Biochemist: How does a nanobody grip a surface where greasy side chains sit right beside carboxylates? That is the problem at this site on YedF, a bacterial sulfurtransferase-like selenium metabolism protein.

The target is: MVMCGTDSLGSGDRELGGKLMTSFLRTLEEMGEELWQLVFVNSGVKLAIETSEVLDDLKRLERNGTTILVCGTCLTHFELLEKKQVGVTTNMLDIVTAMQLADKVINV

The starting nanobody is: QVQLQESGGGLVQAGGSLRLSCAASGSTSRIEYQGWYRQAPGKEREQVAGITRGGTILYADSVKGRFTISRDNDTVYLQMNSLKPEDTAVYYCAAYARDLERRYGYVLYWGQGTQVTVSS

Predicted structure:
Amino acid sequence: MVMCGTDSLGSGDRELGGKLMTSFLRTLEEMGEELWQLVFVNSGVKLAIETSEVLDDLKRLERNGTTILVCGTCLTHFELLEKKQVGVTTNMLDIVTAMQLADKVINV
Amino acid sequence: QVQLQESGGGLVQAGGSLRLSCAASGSTSRIEYQGWYRQAPGKEREQVAGITRGGTILYADSVKGRFTISRDNDTVYLQMNSLKPEDTAVYYCAAYARDLERRYGYVLYWGQGTQVTVSS
């Protein structure tokens, strides 16, 4: 399981963090069938909406068997619930259940 | 293959109790989690409670202190006490089983559901 807590990889320069997150998600496709779940919380949910630069990359991951979970409370907070274009809208109990089942949790 | 069979649903007055059962059969050695979900009319399906193979128990905030999940071998029970009209839903048993075709990940199996109706 990979959990993205923001739309930026790392803290510091936001433009660079955005580019790094894009590169990270595109590189995740190399995991193929070894990536069970990709989870977006907080500002990370912005990566799953219609204007995301990584939307096509996320759709490919989903088609190839990765389950993408998107925090519904977070989407509602940002007024993005109707703009999500990939993944399943979920809640914290489902996310924690998945964390309990995952062999590894990689938090970025 | 995993099959799940629910039982124990019905009509009950508010403040009453019901006990749901979910019997698992088939490739049950692959099961790492069994749980209960519910879907009220016009709402999305939501997790209510679950138990892992290792015995970790999870509850939704809306049912803590009222519902108790337990497991005996391949059968999982949901004791529902102090029932409220908002608990009215179709209750589904679910199981995550290890995916034999993937190195990591799970297949999610569902039962057919059992109706619980709580009258005021």
């Amino acid at each position: 399981m990979v959990m993205c807590g923001t739309d930026s990889l790392g803290s510091g320069d936001r433009e660079l963090g955005g580019k790094l997150m894009t590169s990270f998600l595109r590189t995740l496709e190399e995991m193929g069938e070894e990536l069970w779940q990709l989870v977006f919380v907080n500002s990370g949910v912005k990566l799953a909406i219609e204007t995301s630069e990584v939307l096509d990359d996320l759709k490919r991951l989903e088609r190839n068997g990765t389950t993408i979970l998107v925090c519904g409370t977070c989407l509602t907070h940002f007024e993005l619930l109707e703009k999500k274009q990939v993944g399943v809208t979920t809640n914290m109990l489902d996310i924690v259940t998945a964390m309990q089942l995952a062999d590894k949790v990689i938090n970025v | 293959q995993v099959q799940l069979q629910e039982s124990g649903g019905g009509l009950v007055q508010a403040g009453g109790s019901l006990r749901l059962s979910c019997a698992a059969s088939g490739s049950t050695s692959r099961i790492e989690y069994q749980g209960w979900y519910r879907q009220a009319p016009g709402k999305e399906r939501e997790q209510v409670a679950g138990i892992t193979r290792g015995g970790t128990i999870l509850y939704a905030d809306s049912v803590k202190g009222r519902f108790t999940i337990s497991r005996d071998n391949d059968t999982v029970y949901l004791q529902m006490n102090s029932l409220k009209p908002e608990d009215t839903a179709v209750y589904y048993c679910a199981a995550y089983a290890r995916d034999l075709e993937r190195r990591y990940g799970y297949v999610l199996y569902w039962g057919q559901g059992t109706q619980v109706t709580v009258s005021s």

Structural biologist: All structures and outcomes here are computed, so changes in binding mean changes in how a model rates the predicted interface. Numbering is sequential along each chain, with no antibody scheme.

The target offers a helix bearing L93, D94, T97, Q100 and L101, and loops bearing E33, E34, W36 and D103. The binder's Y33, Q47 and L58 meet the helix, while its Y96 and Y106 lie against the target's W36 and L101. Binder arginines R98 and R103 form salt bridges with the target's D103 and E34, respectively.

Biochemist: What does T52V in CDR2 do?

Structural biologist: It scores above the start and becomes the incumbent, the design to beat. Threonine only grazes the target's Q100, whereas valine rests against it, probably because a methyl suits that spot better than a hydroxyl. Elsewhere, the binder's Y37 gains a hydrogen bond to the target's D94, and its R102 loses one to the target's G65 backbone.

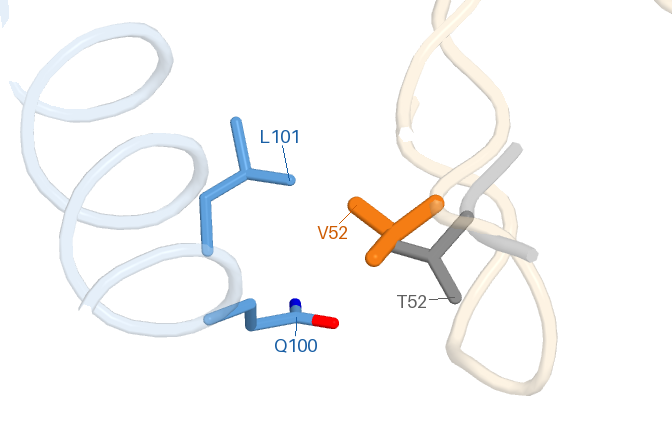
T52V near the target's Q100 and L101, with the old side chain gray, the new one orange and target residues blue. Dashes in these pictures mark polar contacts in a single prediction; a bond that most other predictions lack is treated as absent in the text.

Biochemist: And R98Y, in CDR3?

Structural biologist: Predicted affinity is lower, so arginine stays. The salt bridge to the target's D103 disappears, and tyrosine finds no lasting partner. A neutral ring seems a poor substitute for a positive charge facing a carboxylate.

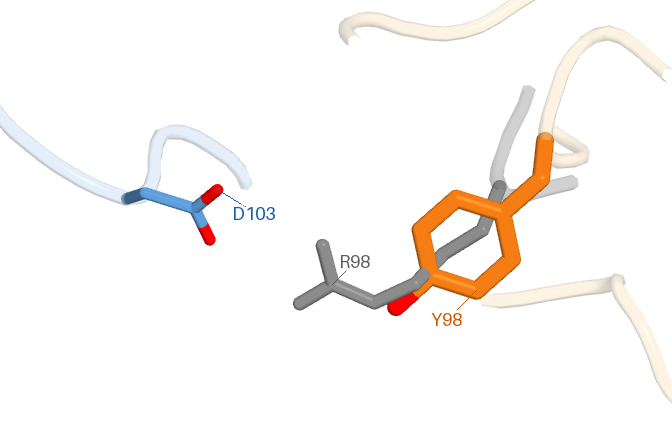
R98Y with the target's D103.

Biochemist: How about G55K in CDR2?

Structural biologist: It scores level with the incumbent and is not kept. Neither glycine nor lysine engages the target. The binder's R53 gains hydrogen bonds to the backbone of the target's Q100 and L101, without evident benefit.

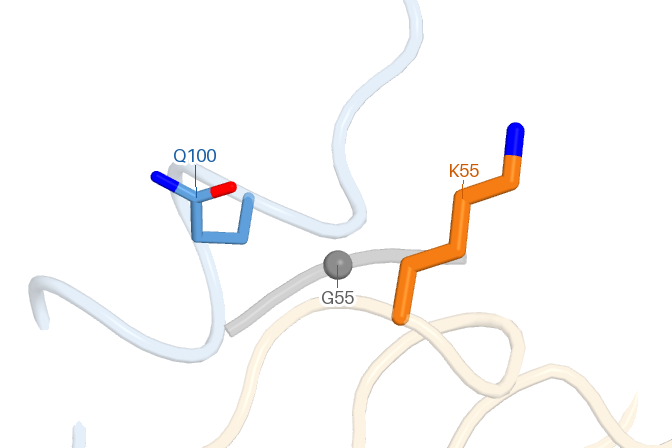
G55K with the target's Q100.

Biochemist: What about E32W in CDR1, L58G in CDR2, and G105E and Y106F in CDR3?

Structural biologist: That set scores below the incumbent. Glycine gives up leucine's nonpolar contact with the target's L93 and T97. Phenylalanine still lies against the target's W36 and L101 but lacks the hydroxyl to hydrogen-bond to the L101 backbone. Glutamate reaches W36, though it brings negative charge to an acidic patch, and tryptophan only brushes L101. The blame cannot be apportioned.

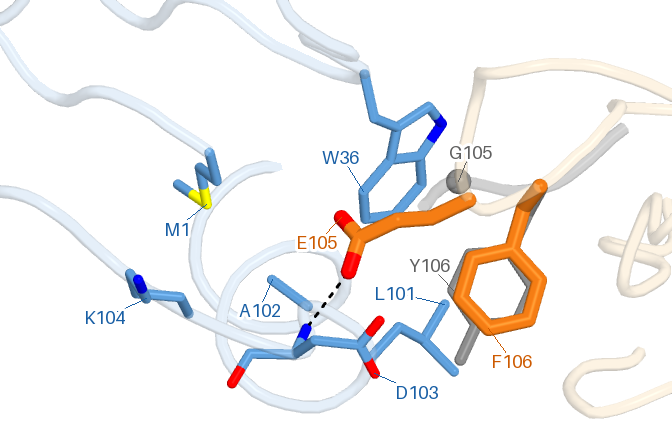
G105E and Y106F with target residues including W36, L101 and D103.

Biochemist: Suppose Y33I in CDR1 and L58V come with R103N and Y104F in CDR3?

Structural biologist: Predicted affinity is far lower, and the model cannot place the binder reliably. In the incumbent, Y33 and L58 cover the target's helix around T97, R103 pairs with the target's E34, and Y104 leans on the target's D103. Shortening the helix contacts while removing a charge may be too much at once.

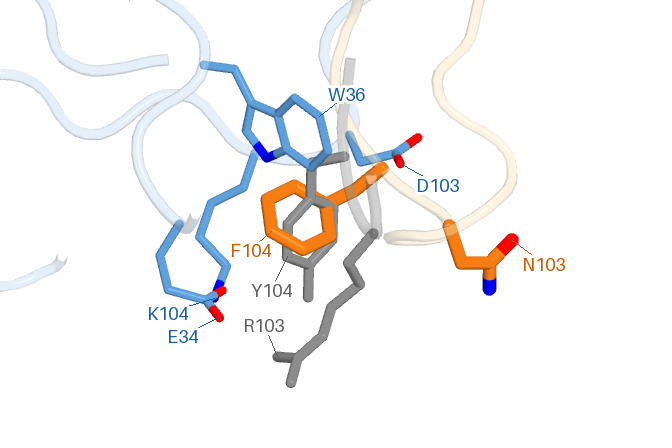
Y104F and R103N with the target's E34, W36, D103 and K104.

Biochemist: What happens with Y96K alone, in CDR3?

Structural biologist: It scores far below the incumbent, with no trustworthy binding geometry. The tyrosine lies against the target's W36 and L101. Lysine removes that broad ring and presumably puts a charge where the surface is nonpolar.

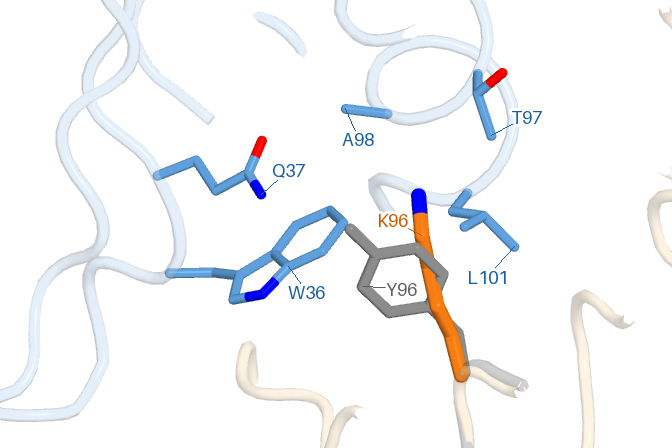
Y96K laid onto the earlier design's pose, with target residues including W36, Q37 and L101.

Biochemist: And Y96L, R98S, R102V and G105D, all in CDR3?

Structural biologist: Predicted affinity is much lower, and the docking is uncertain. The ring against the target's W36 goes, as do the arginines that meet its D103 and E33, while aspartate adds negative charge near those acids. This trial cannot tell us whether leucine alone would serve.

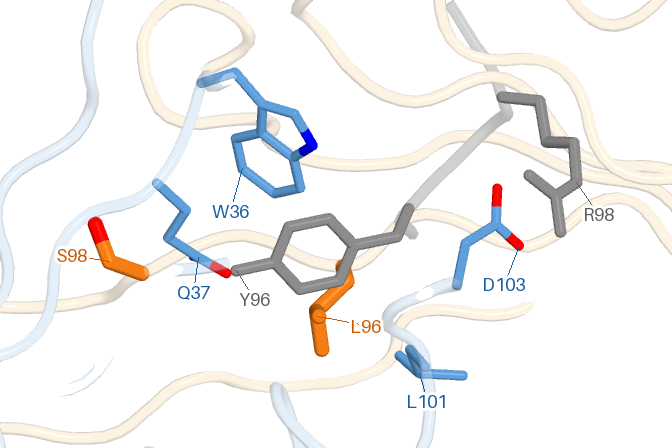
Y96L and R98S with the target's W36, Q37, L101 and D103.

Biochemist: What if R98S is paired only with E32S?

Structural biologist: The pair scores below the incumbent. Serine at 32 skims the target's L101 just as glutamate does, but serine at 98 loses the salt bridge to its D103. That is the likelier cause, given R98Y.

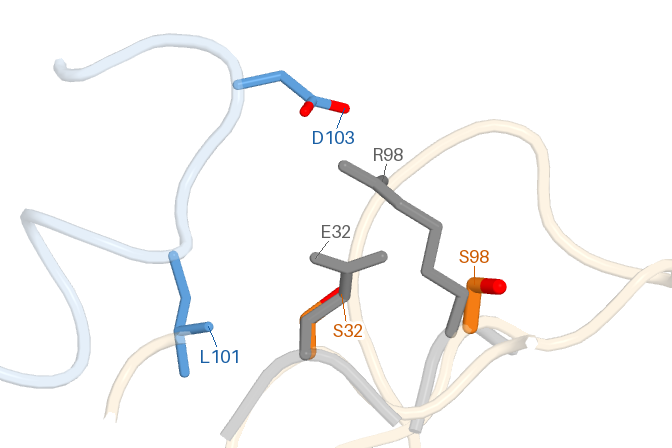
E32S and R98S with the target's L101 and D103.

Biochemist: How do E32Y, L58N, Y96E and Y106F fare?

Structural biologist: They score far below the incumbent, and no dependable complex emerges. Polar side chains replace the leucine on the target's helix and the ring beside its W36, and the hydroxyl at 106 goes too. Y96E is a natural suspect after Y96K, but it is not isolated.

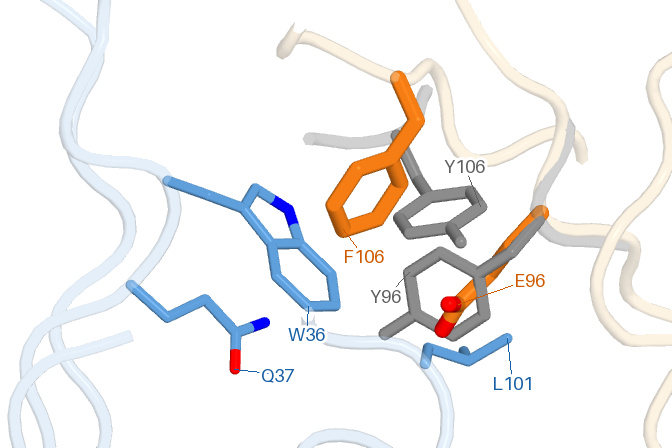
Y106F and Y96E laid onto the earlier design's pose, with the target's W36, Q37 and L101.

Biochemist: And L58F with Y106S?

Structural biologist: Predicted affinity is far lower. Phenylalanine keeps the target's L93 but trades its T97 for Q100, which the binder's V52 no longer rests against. Serine makes a main-chain hydrogen bond to the target's W36, yet loses tyrosine's cover of W36 and L101 and its bond to the L101 backbone. Crowding at 58 and a gap at 106 could both contribute.

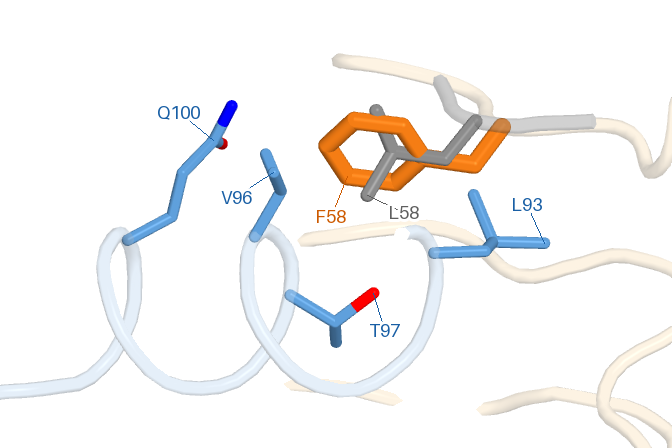
L58F with the target's L93, V96, T97 and Q100.

Biochemist: What about E32R with G105V?

Structural biologist: This pair scores above the incumbent and replaces it. Valine settles against the target's E34 and W36, apparently filling space that glycine leaves empty. Arginine still only skims the target's L101, though reversing the charge may suit an acidic partner. The binder also gains contact from V52 to L101, and main-chain hydrogen bonds from T56 to the target's Q100 and from Y106 to W36. Neither change can claim the gain alone.

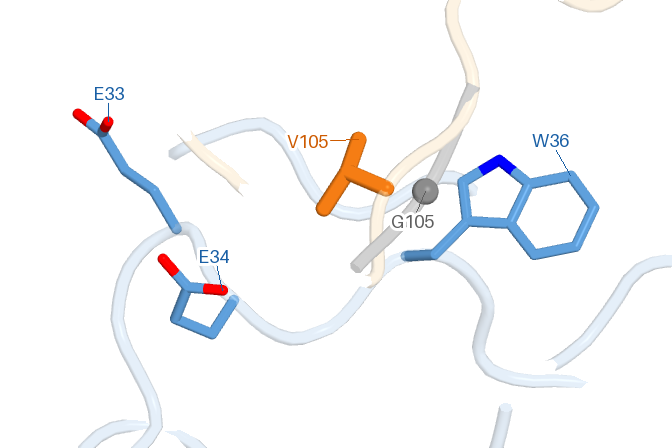
G105V with the target's E33, E34 and W36.

Biochemist: What does R102H do in CDR3?

Structural biologist: Predicted affinity is essentially unchanged, so the incumbent stands. Arginine lies along the target's E33, while histidine hydrogen-bonds to it and also touches E34. The closer fit may merely offset the lost charge.

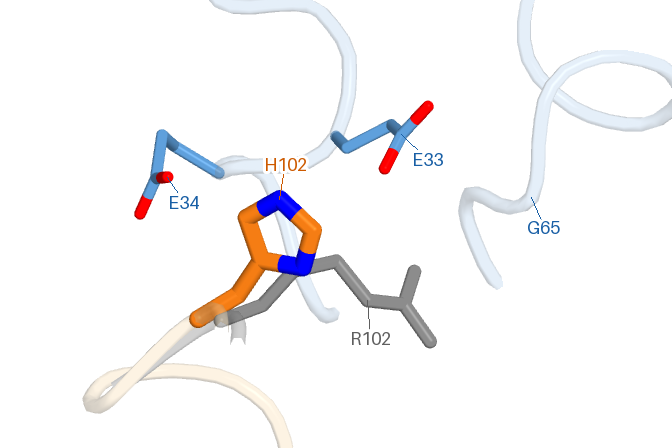
R102H with the target's E33, E34 and G65.

Biochemist: And Y104H, nearby?

Structural biologist: It scores about the same and is not adopted. Tyrosine leans on the target's D103, whereas histidine hydrogen-bonds to it, seemingly an even trade.

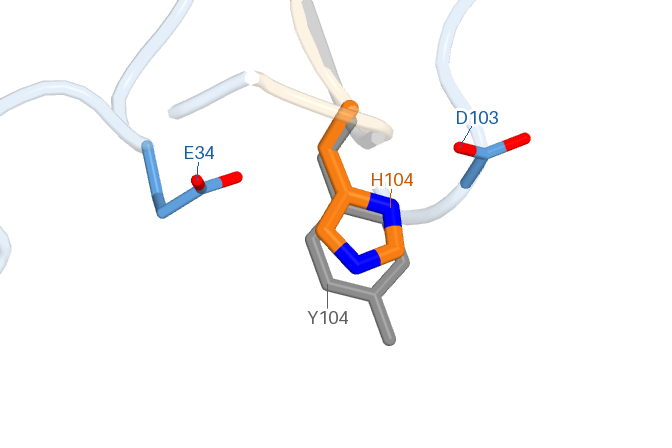
Y104H with the target's E34 and D103.

Biochemist: How about L100P, E101K, V105G and Y106H in CDR3?

Structural biologist: Predicted affinity hardly moves, and the incumbent stays. Position 100 remains clear of the target, and lysine grazes the target's E33 instead of E34. Glycine surrenders valine's snug contact with E34 and W36. Histidine keeps a ring against the target's W36 and L101 but loses the bond to the L101 backbone. The contacts do not readily explain the tie, though the added positive charge might compensate.

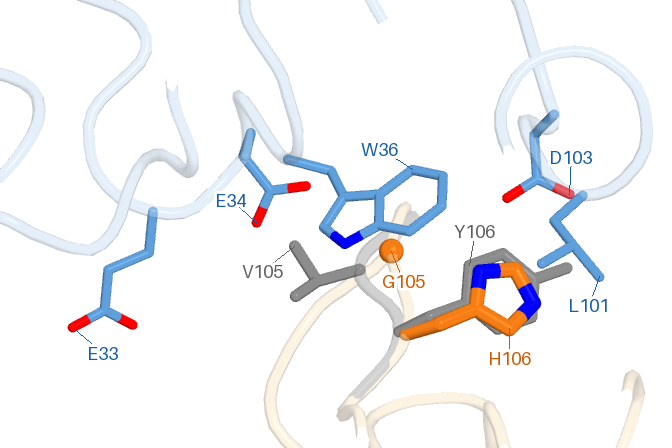
Y106H and V105G with the target's E33, E34, W36, L101 and D103.

Biochemist: What comes of R98I with R102N?

Structural biologist: They score far below the incumbent. Asparagine stays against the target's E33 and hydrogen-bonds to its backbone, but isoleucine abandons the salt bridge to the target's D103. The binder's T56 also loses its bonds to the target's Q100. Removing both positive charges near the acidic loops plausibly weakens the whole arrangement.

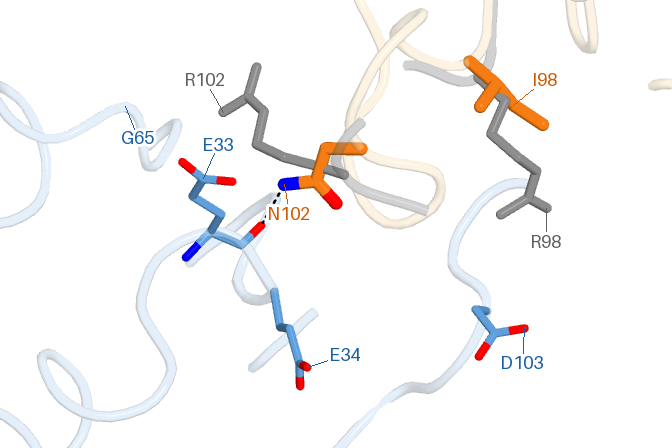
R102N and R98I with the target's E33, E34, G65 and D103.

Biochemist: And Y96A by itself?

Structural biologist: Predicted affinity is lower, so tyrosine stays. Alanine loses the target's W36 and scarcely reaches its L101. The drop is milder than with lysine on the earlier incumbent, suggesting that losing the ring is costly and putting a charge there costlier still.

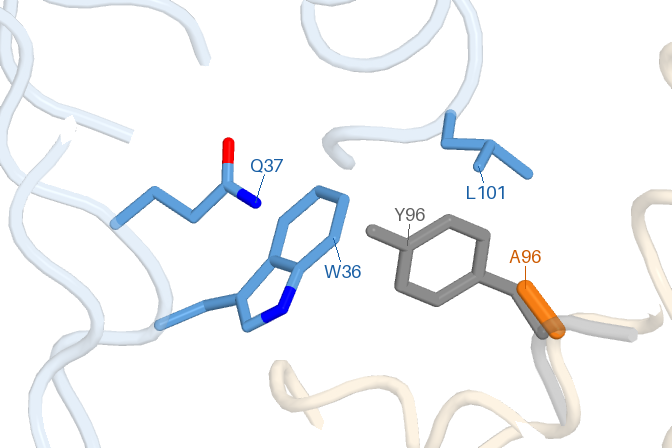
Y96A with the target's W36, Q37 and L101.

Biochemist: What about D99N, R102H, Y104H and V107I together in CDR3?

Structural biologist: This combination scores above the incumbent and takes over. H102 now hydrogen-bonds to the target's E34 as well as E33, and H104 both bonds to and rests against the target's D103. Positions 99 and 107 stay off the target before and after. Each histidine alone makes no difference, so they may cooperate, or the other changes may help by removing a negative charge or shaping the loop.

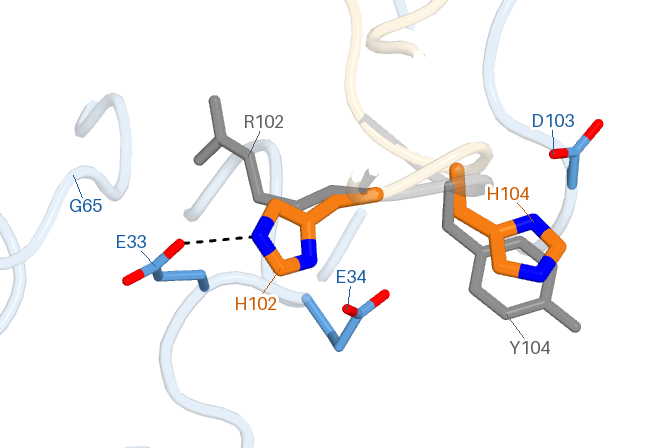
R102H and Y104H with the target's E33, E34, G65 and D103.

Biochemist: And L58F, Y96N, R98K and Y106R?

Structural biologist: Predicted affinity is far lower, with no credible placement of the binder. Both rings against the target's W36 and L101 become polar side chains, and the leucine on its T97 grows bulkier. Amid all that, we cannot tell whether lysine could preserve the salt bridge to its D103.

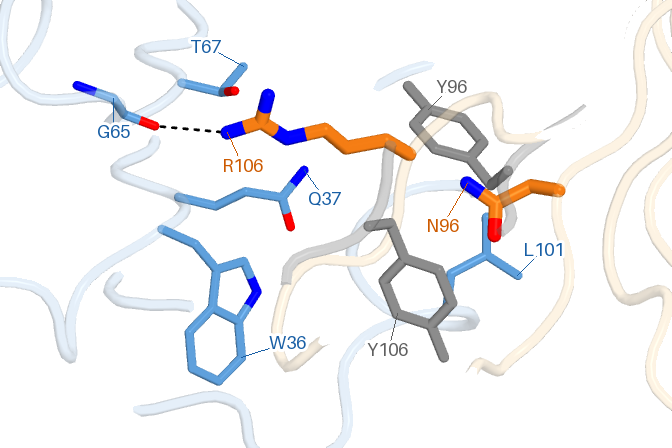
Y106R and Y96N with target residues including W36, Q37 and L101.

Biochemist: Which design comes out best overall?

Structural biologist: The one carrying E32R, T52V, D99N, R102H, Y104H, G105V and V107I. It scores far above the start, and its predicted interface is confident.

Its sequence is: QVQLQESGGGLVQAGGSLRLSCAASGSTSRIRYQGWYRQAPGKEREQVAGIVRGGTILYADSVKGRFTISRDNDTVYLQMNSLKPEDTAVYYCAAYARNLEHRHVYILYWGQGTQVTVSS

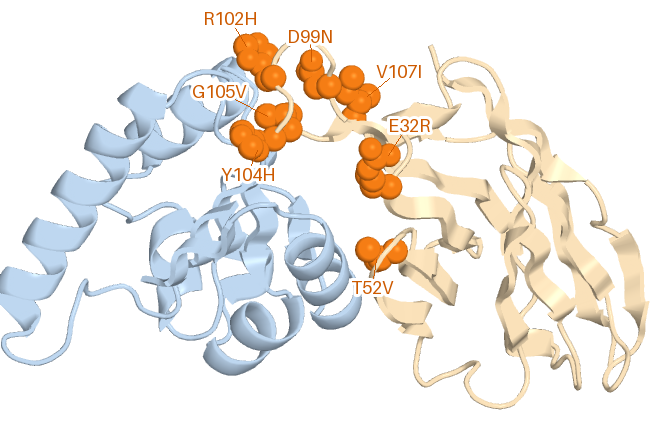
The final complex, with the target pale blue, the binder pale orange and side chains that differ from the start as orange spheres.

Biochemist: So what does this target want from a binder?

Structural biologist: The predictions favor aromatic cover for the target's W36 and L101, supplied by binder positions 96 and 106. Tyrosine at 96 has the most direct support, while histidine at 106 is tolerated in one combination. Along the target's helix, they favor valine at binder position 52 and retain Y33 and L58, with the binder's Y37, Q47 and T56 supplying hydrogen bonds to the target's D94, T97 and Q100.

At the acidic loops, they favor arginine at binder position 98 facing the target's D103. Histidines at 102 and 104, which bond to the carboxylates, and valine at 105 belong to the best design, though their benefit appears only alongside other changes.

The predictions argue against a small or charged residue at 96 and against losing the salt bridge from 98. Less certainly, since the evidence comes from combinations, they discourage resizing 58, putting serine at 106 or placing an acid at 105.